# Mutating a nanobody against a bacterial CheW-like domain-containing protein

Target sequence: MDIFIFEAAGHNLAIEAKYVYRIADSVNIVPVPLMPSCYEGLLYYRGDLFDVIDMGRLMERDASLLHDDPVIILLKWDIGKLGLIPDRIVGMKWVEHDGASGTVIGQEGDAAKLMTPDDIWHKLTGLAYGT

Starting nanobody (VHH): QVQLQESGGGLVQAGGSLRLSCAASGFLFRLYTYGWYRQAPGKEREFVAWIKYDGSTDYADSVKGRFTISRDNAKNTVYLQMNSLKPEDTAVYYCARGLFPRDLDDDYWGQGTQVTVSS

Predicted structure:
Amino acid sequence: MDIFIFEAAGHNLAIEAKYVYRIADSVNIVPVPLMPSCYEGLLYYRGDLFDVIDMGRLMERDASLLHDDPVIILLKWDIGKLGLIPDRIVGMKWVEHDGASGTVIGQEGDAAKLMTPDDIWHKLTGLAYGT
Amino acid sequence: QVQLQESGGGLVQAGGSLRLSCAASGFLFRLYTYGWYRQAPGKEREFVAWIKYDGSTDYADSVKGRFTISRDNAKNTVYLQMNSLKPEDTAVYYCARGLFPRDLDDDYWGQGTQVTVSS
């Protein structure tokens, strides 16, 4: 499978690249009040509405890295749409894997944790109601 | 926004060669699949070739063995080496990008470069 790898709060994370719809820059995110600190707001992009999340602050609640003109990884899957702001895009590679979430992929220095869009969504909703 | 700029087109005699270039702006060049399409007057746009992030390629049957697509990630540039050119290769050639080969129909098309092959 093709995997898309990015860094957030010192973590290397991977998502199956089939979920990556687009990578956007220079977009207008509309803030929404009373959301967790990782929630950046709403993005209307080419007819779709995305919830935009700072992945560094999602992984580490007190992460302080600011993104002045962020690159946004737009995800679409069967039940959802998310925009992810990484600290850094690492790249794409092909791996022999079945897509099981939570698995560490790659070797020592290139290891990345595989997540699904649903894993990310559940982590976000846990913060919105549990904090 | 990404911009794609094609160059290297021109007039060439049949049996000759041309090398097209596609310069891409933006820091994400290494992630994308790039491709070439062509369109002759009054015809539908025709797939020519693509190259993925990992260097894997595919070609239309009509150009296989004559054309070679390549990429230089250090220069943010994609090339189409066209050899053994035929009059039927006459078209405007467009560079395109997408994350995957299926996404090359996205909105990120270049301006095009004219290739004219005389008999």

The site on this CheW-like protein combines a largely nonpolar strand surface (F4, I23, I89, G91, M92), the acidic D2, a helical stretch at A17 and the basic R22 and R46. All structures and outcomes here come from computation, not experiment.

Numbering is sequential along each chain. From here on, residues belong to the binder unless marked as the target's. Each mutant is built on and compared with the current lead, initially the starting design.

## Mutant 1

Problem: Could you tell me whether F27Y + G98S improves predicted affinity?

Solution: No, predicted affinity drops. F27 in CDR1 rests against target V71, while G98 in CDR3 has no lasting contact. The mutant cannot be placed reliably, so contacts leave the cause open.

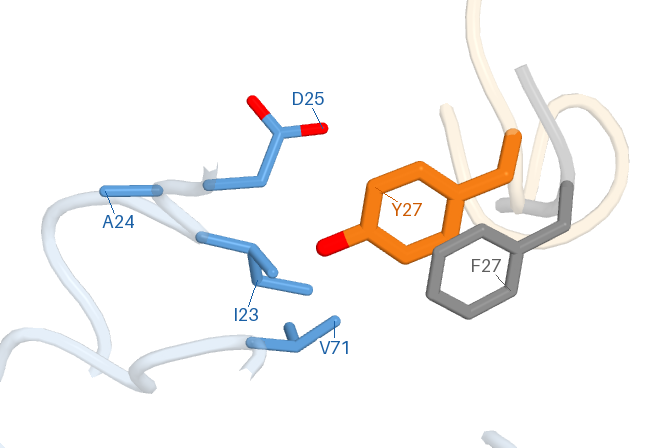
F27Y, with the old side chain gray and the new orange, near target I23 and V71 in blue. Only one of the repeated predictions is pictured each time, with dashes for its possible hydrogen bonds; a bond that most other predictions lack is treated as absent in the text.

## Mutant 2

Problem: Assess whether L31G + Y108N is likely to gain or lose affinity.

Solution: It is predicted to lose affinity. L31 in CDR1 lies against target F4, I89 and G91, and Y108 in CDR3 hydrogen-bonds to target Y45. No dependable complex emerges, plausibly because both smaller residues fall short of those partners.

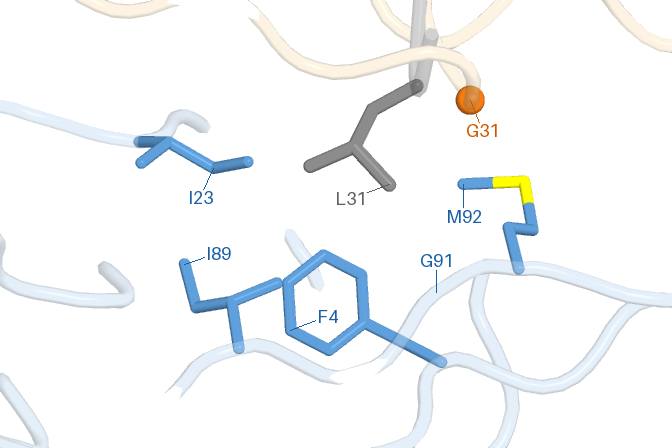
L31G beside target F4, I89 and G91.

## Mutant 3

Problem: Given L31Y + Y32K, would the binder hold on more firmly?

Solution: No, far less firmly, by prediction. The binding orientation becomes uncertain. Tyrosine may crowd the nonpolar patch under L31, and lysine brings charge to where Y32 grazes target I23.

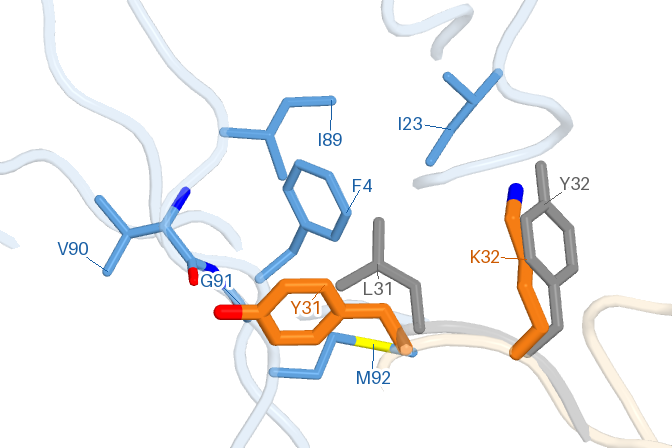
L31Y + Y32K laid onto the lead's pose, near target F4, I23 and I89.

## Mutant 4

Problem: With F27Y + F100H, is binding tightened or loosened?

Solution: Greatly tightened in the model, and this becomes the current lead. F100 in CDR3 lies against target D2, A17 and M92. Histidine keeps the contact with target A17 and hydrogen-bonds to the backbone of target A17 and V20, which a phenyl ring cannot do. Y27 loses steady contact with target V71. Histidine seems the likelier contributor, but neither mutation is isolated.

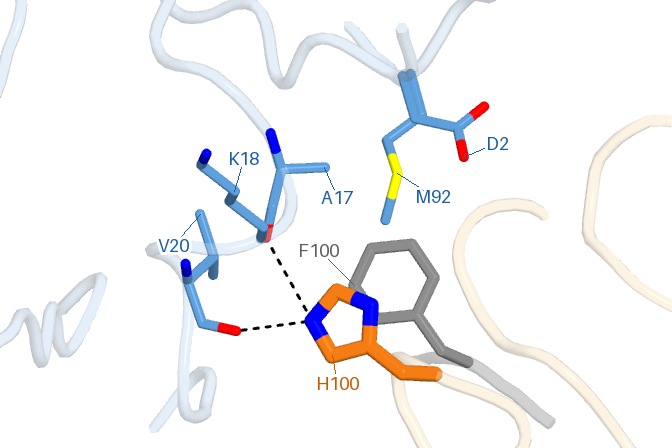
F100H beside target D2, A17, V20 and M92.

## Mutant 5

Problem: Is the binder worse after R30D + H100N?

Solution: No, it is predicted to bind about the same, and the lead stays. In CDR1, R30's hydrogen bond to the target V90 backbone disappears. So do H100's bonds, leaving N100 brushing target K18. A new contact between L31 and target M92 may partly compensate.

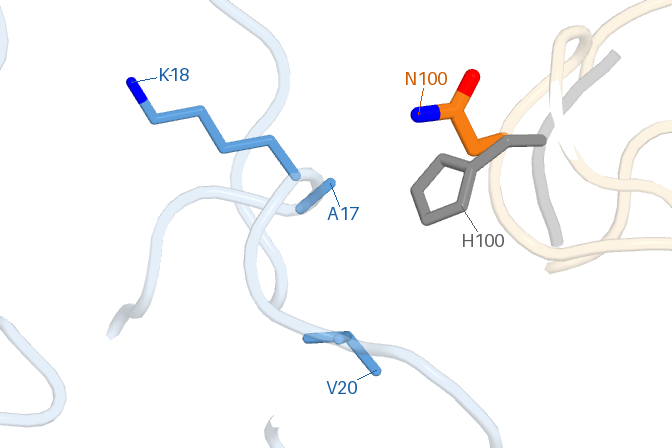
H100N near target A17, K18 and V20.

## Mutant 6

Problem: Determine whether binding rises after R30F + H100N.

Solution: No, computed binding falls. Both positions lose their hydrogen bonds: F30 only skims target V90 and G91, and N100 has no lasting partner. Only position 30 differs from mutant 5, so phenylalanine fares worse than aspartate here, perhaps because its ring stays exposed.

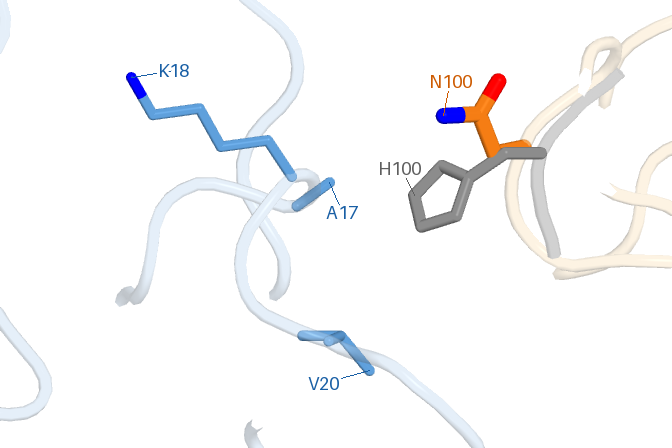
H100N with target A17, K18 and V20.

## Mutant 7

Problem: Can you say whether L31M + Y32I improves affinity?

Solution: No, predicted affinity drops sharply, with no trustworthy placement. Flexible methionine may fit target I89 and G91 less well than leucine, or Y32, despite little contact, may support CDR1's shape.

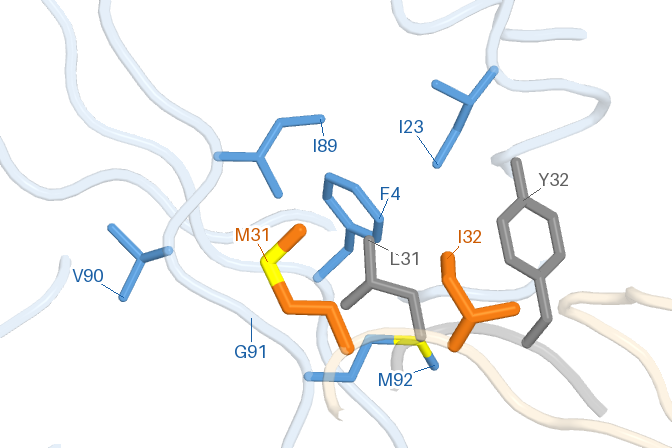
L31M + Y32I near target I23, I89 and G91.

## Mutant 8

Problem: Is R30F + T33Y likely to gain or lose affinity?

Solution: It is expected to lose a great deal. F30 again gives up the hydrogen bond to target V90. Y33 in CDR1 grazes target D2 and M92, where threonine has no steady partner, and L28 reaches target I89. These contacts hardly explain so large a loss.

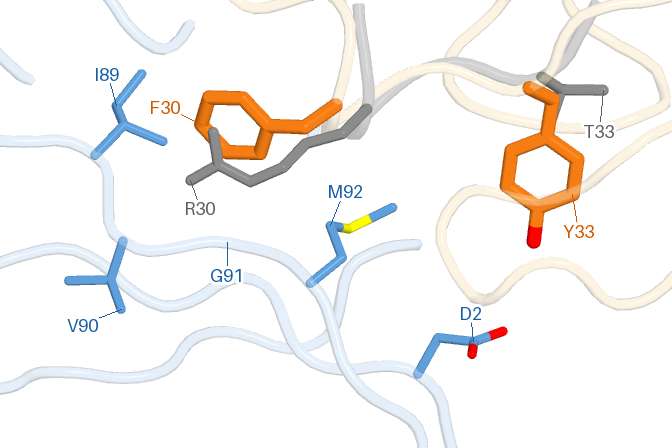
R30F + T33Y near target D2, V90, G91 and M92.

## Mutant 9

Problem: Would L28D + Y53L give a firmer hold?

Solution: No, the predicted hold is far weaker. L28 in CDR1 sits on target I23, a poor neighbour for a charge. Y53 in CDR2 lies across target D2, M92 and K93, hydrogen-bonding to target D2 and the backbone of target K93 and W94. Leucine cannot form those bonds. Either change could explain why no convincing complex appears.

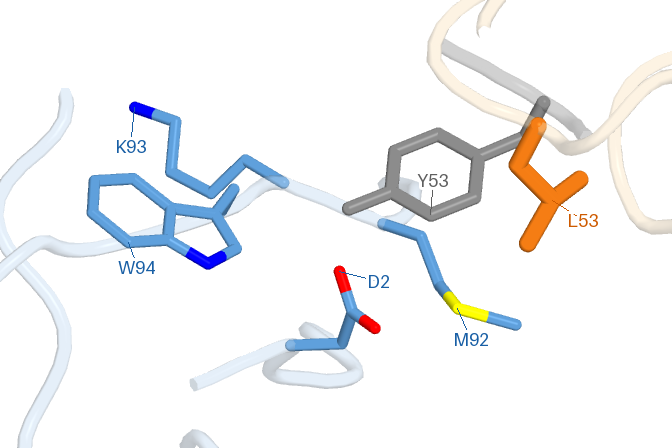
Y53L laid onto the lead's pose, beside target D2, M92, K93 and W94.

## Mutant 10

Problem: Does R30W + L31Y tighten or loosen binding?

Solution: Modelled binding is greatly loosened, and the placement is unreliable. Two bulky rings replace residues that meet target I89, V90 and G91. Tyrosine at 31 again accompanies a large loss, suggesting limited room, though neither mutant isolates it.

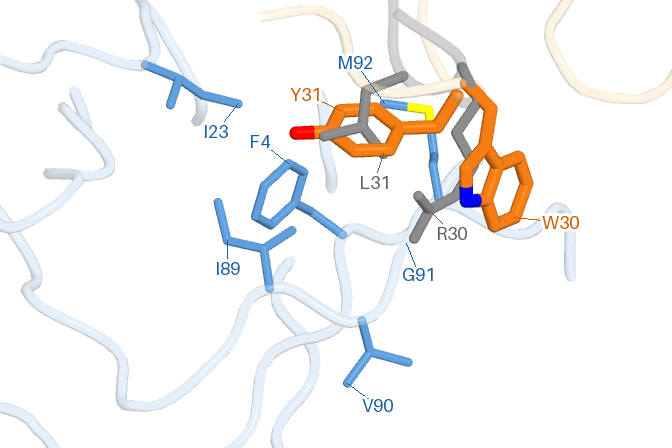
R30W + L31Y near target I89, V90 and G91.

## Mutant 11

Problem: Is Y53R + D107L worse than the current lead?

Solution: Yes, it is predicted to bind far worse, with no settled orientation. Arginine could in principle pair with target D2, but lacks Y53's ring. Leucine meanwhile removes a CDR3 charge that lightly contacts target R22 and R46. Either loss may matter.

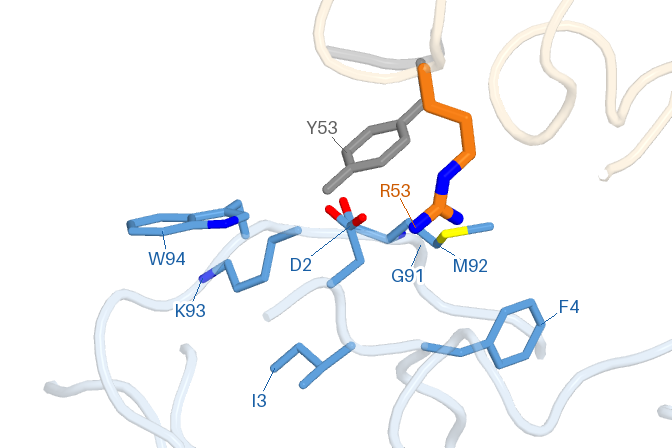
Y53R laid onto the lead's pose, near target D2, M92, K93 and W94.

## Mutant 12

Problem: Determine whether binding rises after R30I + Y32M.

Solution: No, computed binding falls steeply, and the new contacts are uncertain. Mutant 5 tolerates losing R30's bond to target V90, so suspicion falls on adding a nonpolar residue there or removing Y32's ring.

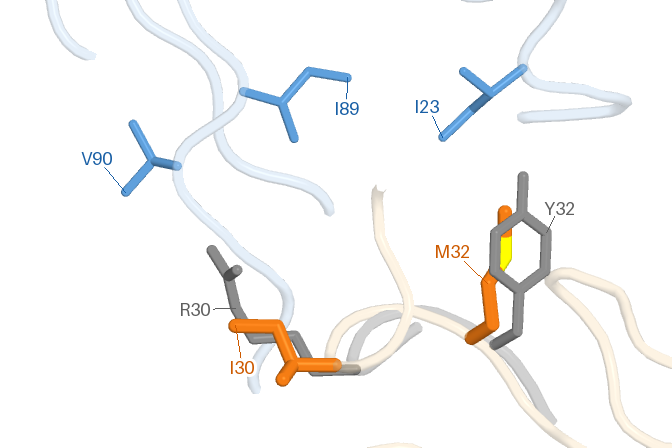
R30I + Y32M near target I23, I89 and V90.

## Mutant 13

Problem: Could you tell me whether L31I + Y53W improves affinity?

Solution: Yes, predicted affinity improves, making this the current lead. W53 gives up tyrosine's hydrogen bonds but spreads over target D2, M92, K93 and W94. Position 31 shifts from target I89 and G91 to target G91 and M92, while L28 picks up target I89. Broader packing may outweigh the lost bonds, though the two mutations cannot be credited separately.

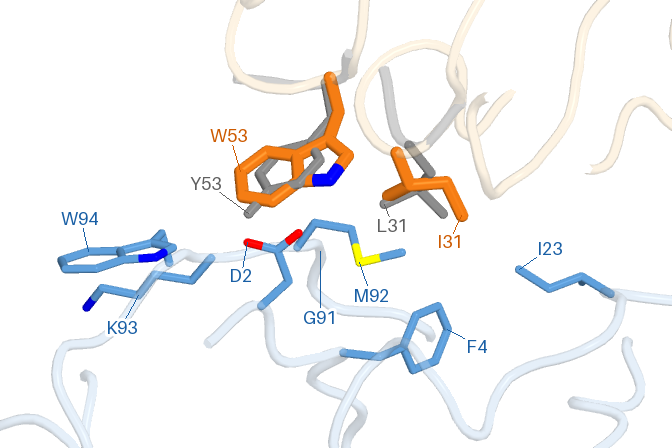
L31I + Y53W beside target D2, G91, M92, K93 and W94.

## Mutant 14

Problem: Assess whether R30S + L104W is likely to gain or lose affinity.

Solution: It is predicted to gain affinity, and becomes the current lead. S30 drops a faint contact with target V90. In CDR3, W104 hydrogen-bonds through its own backbone to target R22, just as leucine does. The contacts do not explain the gain.

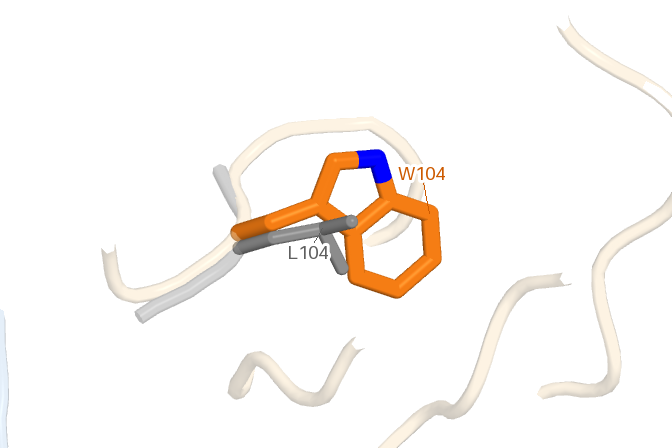
L104W, with no target residue close enough to draw.

## Mutant 15

Problem: With W53I + W104Q, would the binder hold on more firmly?

Solution: No, far less firmly in the model, which finds no reliable complex. Isoleucine probably cannot span target D2 and M92 through W94 as tryptophan does. Glutamine could keep the backbone bond to target R22, but may share the blame.

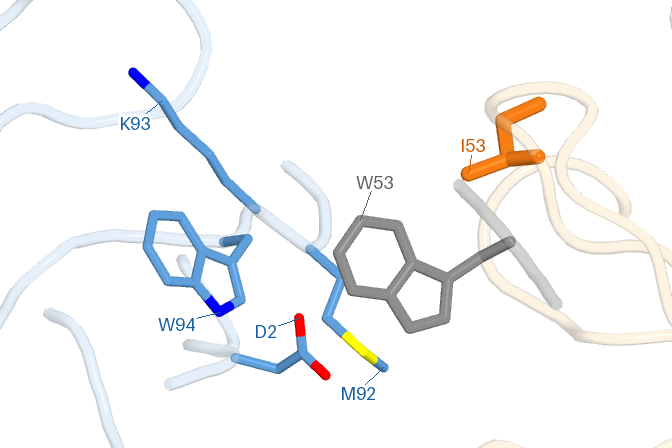
W53I beside target D2, M92, K93 and W94.

## Mutant 16

Problem: With L99I + D107W, is binding tightened or loosened?

Solution: Seemingly neither, by prediction, so the lead stays. In CDR3, I99 keeps target V20 but loses target R22 and I23. W107 lies against target R46, replacing a salt bridge. I31 gains target F4, while H100 stops packing against target A17. These exchanges may cancel.

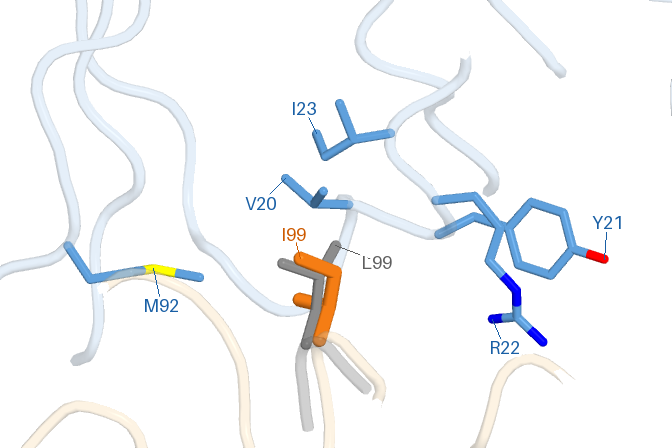
L99I near target V20, R22 and I23.

## Mutant 17

Problem: Is the binder worse after I31P + L99Y?

Solution: Yes, it is expected to bind far worse, and its placement is doubtful. Proline may distort CDR1 where I31 meets target G91 and M92, and tyrosine may overfill L99's space against target V20, R22 and I23.

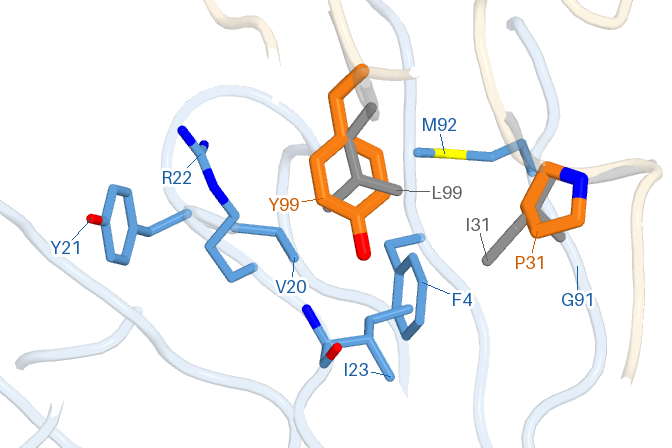
I31P + L99Y laid onto the lead's pose, near target V20, I23, G91 and M92.

## What this target wants

The best design is mutant 14, carrying F27Y + R30S + L31I + Y53W + F100H + L104W. It is predicted to bind far better than the start, with moderate confidence in the modelled interface.

Final sequence: QVQLQESGGGLVQAGGSLRLSCAASGYLFSIYTYGWYRQAPGKEREFVAWIKWDGSTDYADSVKGRFTISRDNAKNTVYLQMNSLKPEDTAVYYCARGLHPRDWDDDYWGQGTQVTVSS

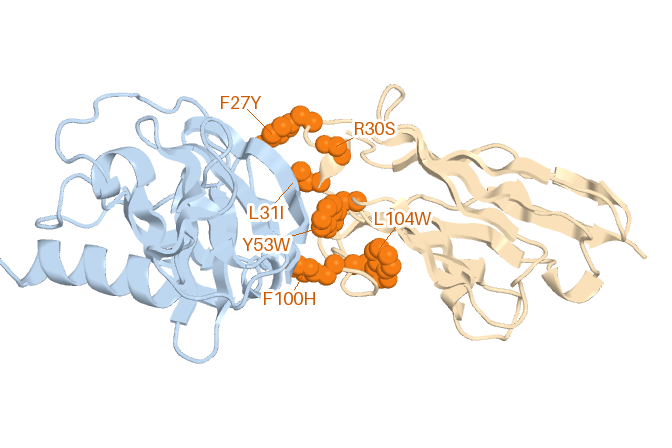
The final complex, with the target pale blue, the binder pale orange and mutated side chains as orange spheres.

The predictions favor a large aromatic at 53 over target D2 and M92 through W94, with K52 forming a salt bridge to target D2. They favor branched aliphatic residues at 28, 31 and 99, covering target I89, G91, M92, V20 and I23. Histidine at 100 suits the backbone of target A17 and V20, although one mutant does without it at no apparent cost.

Acidic D103, D105 and D107 complement target R22 and R46, though the bridge from 107 appears exchangeable. Y27, which meets target V71 in the final model, S30 and W104 all arrive in favorable pairs, so their individual worth is unknown.

With the caution that every mutation comes paired, the predictions argue against removing the ring at 32 or 53, placing glycine, proline, methionine or tyrosine at 31, and adding nonpolar bulk at 30, aspartate at 28 or tyrosine at 99.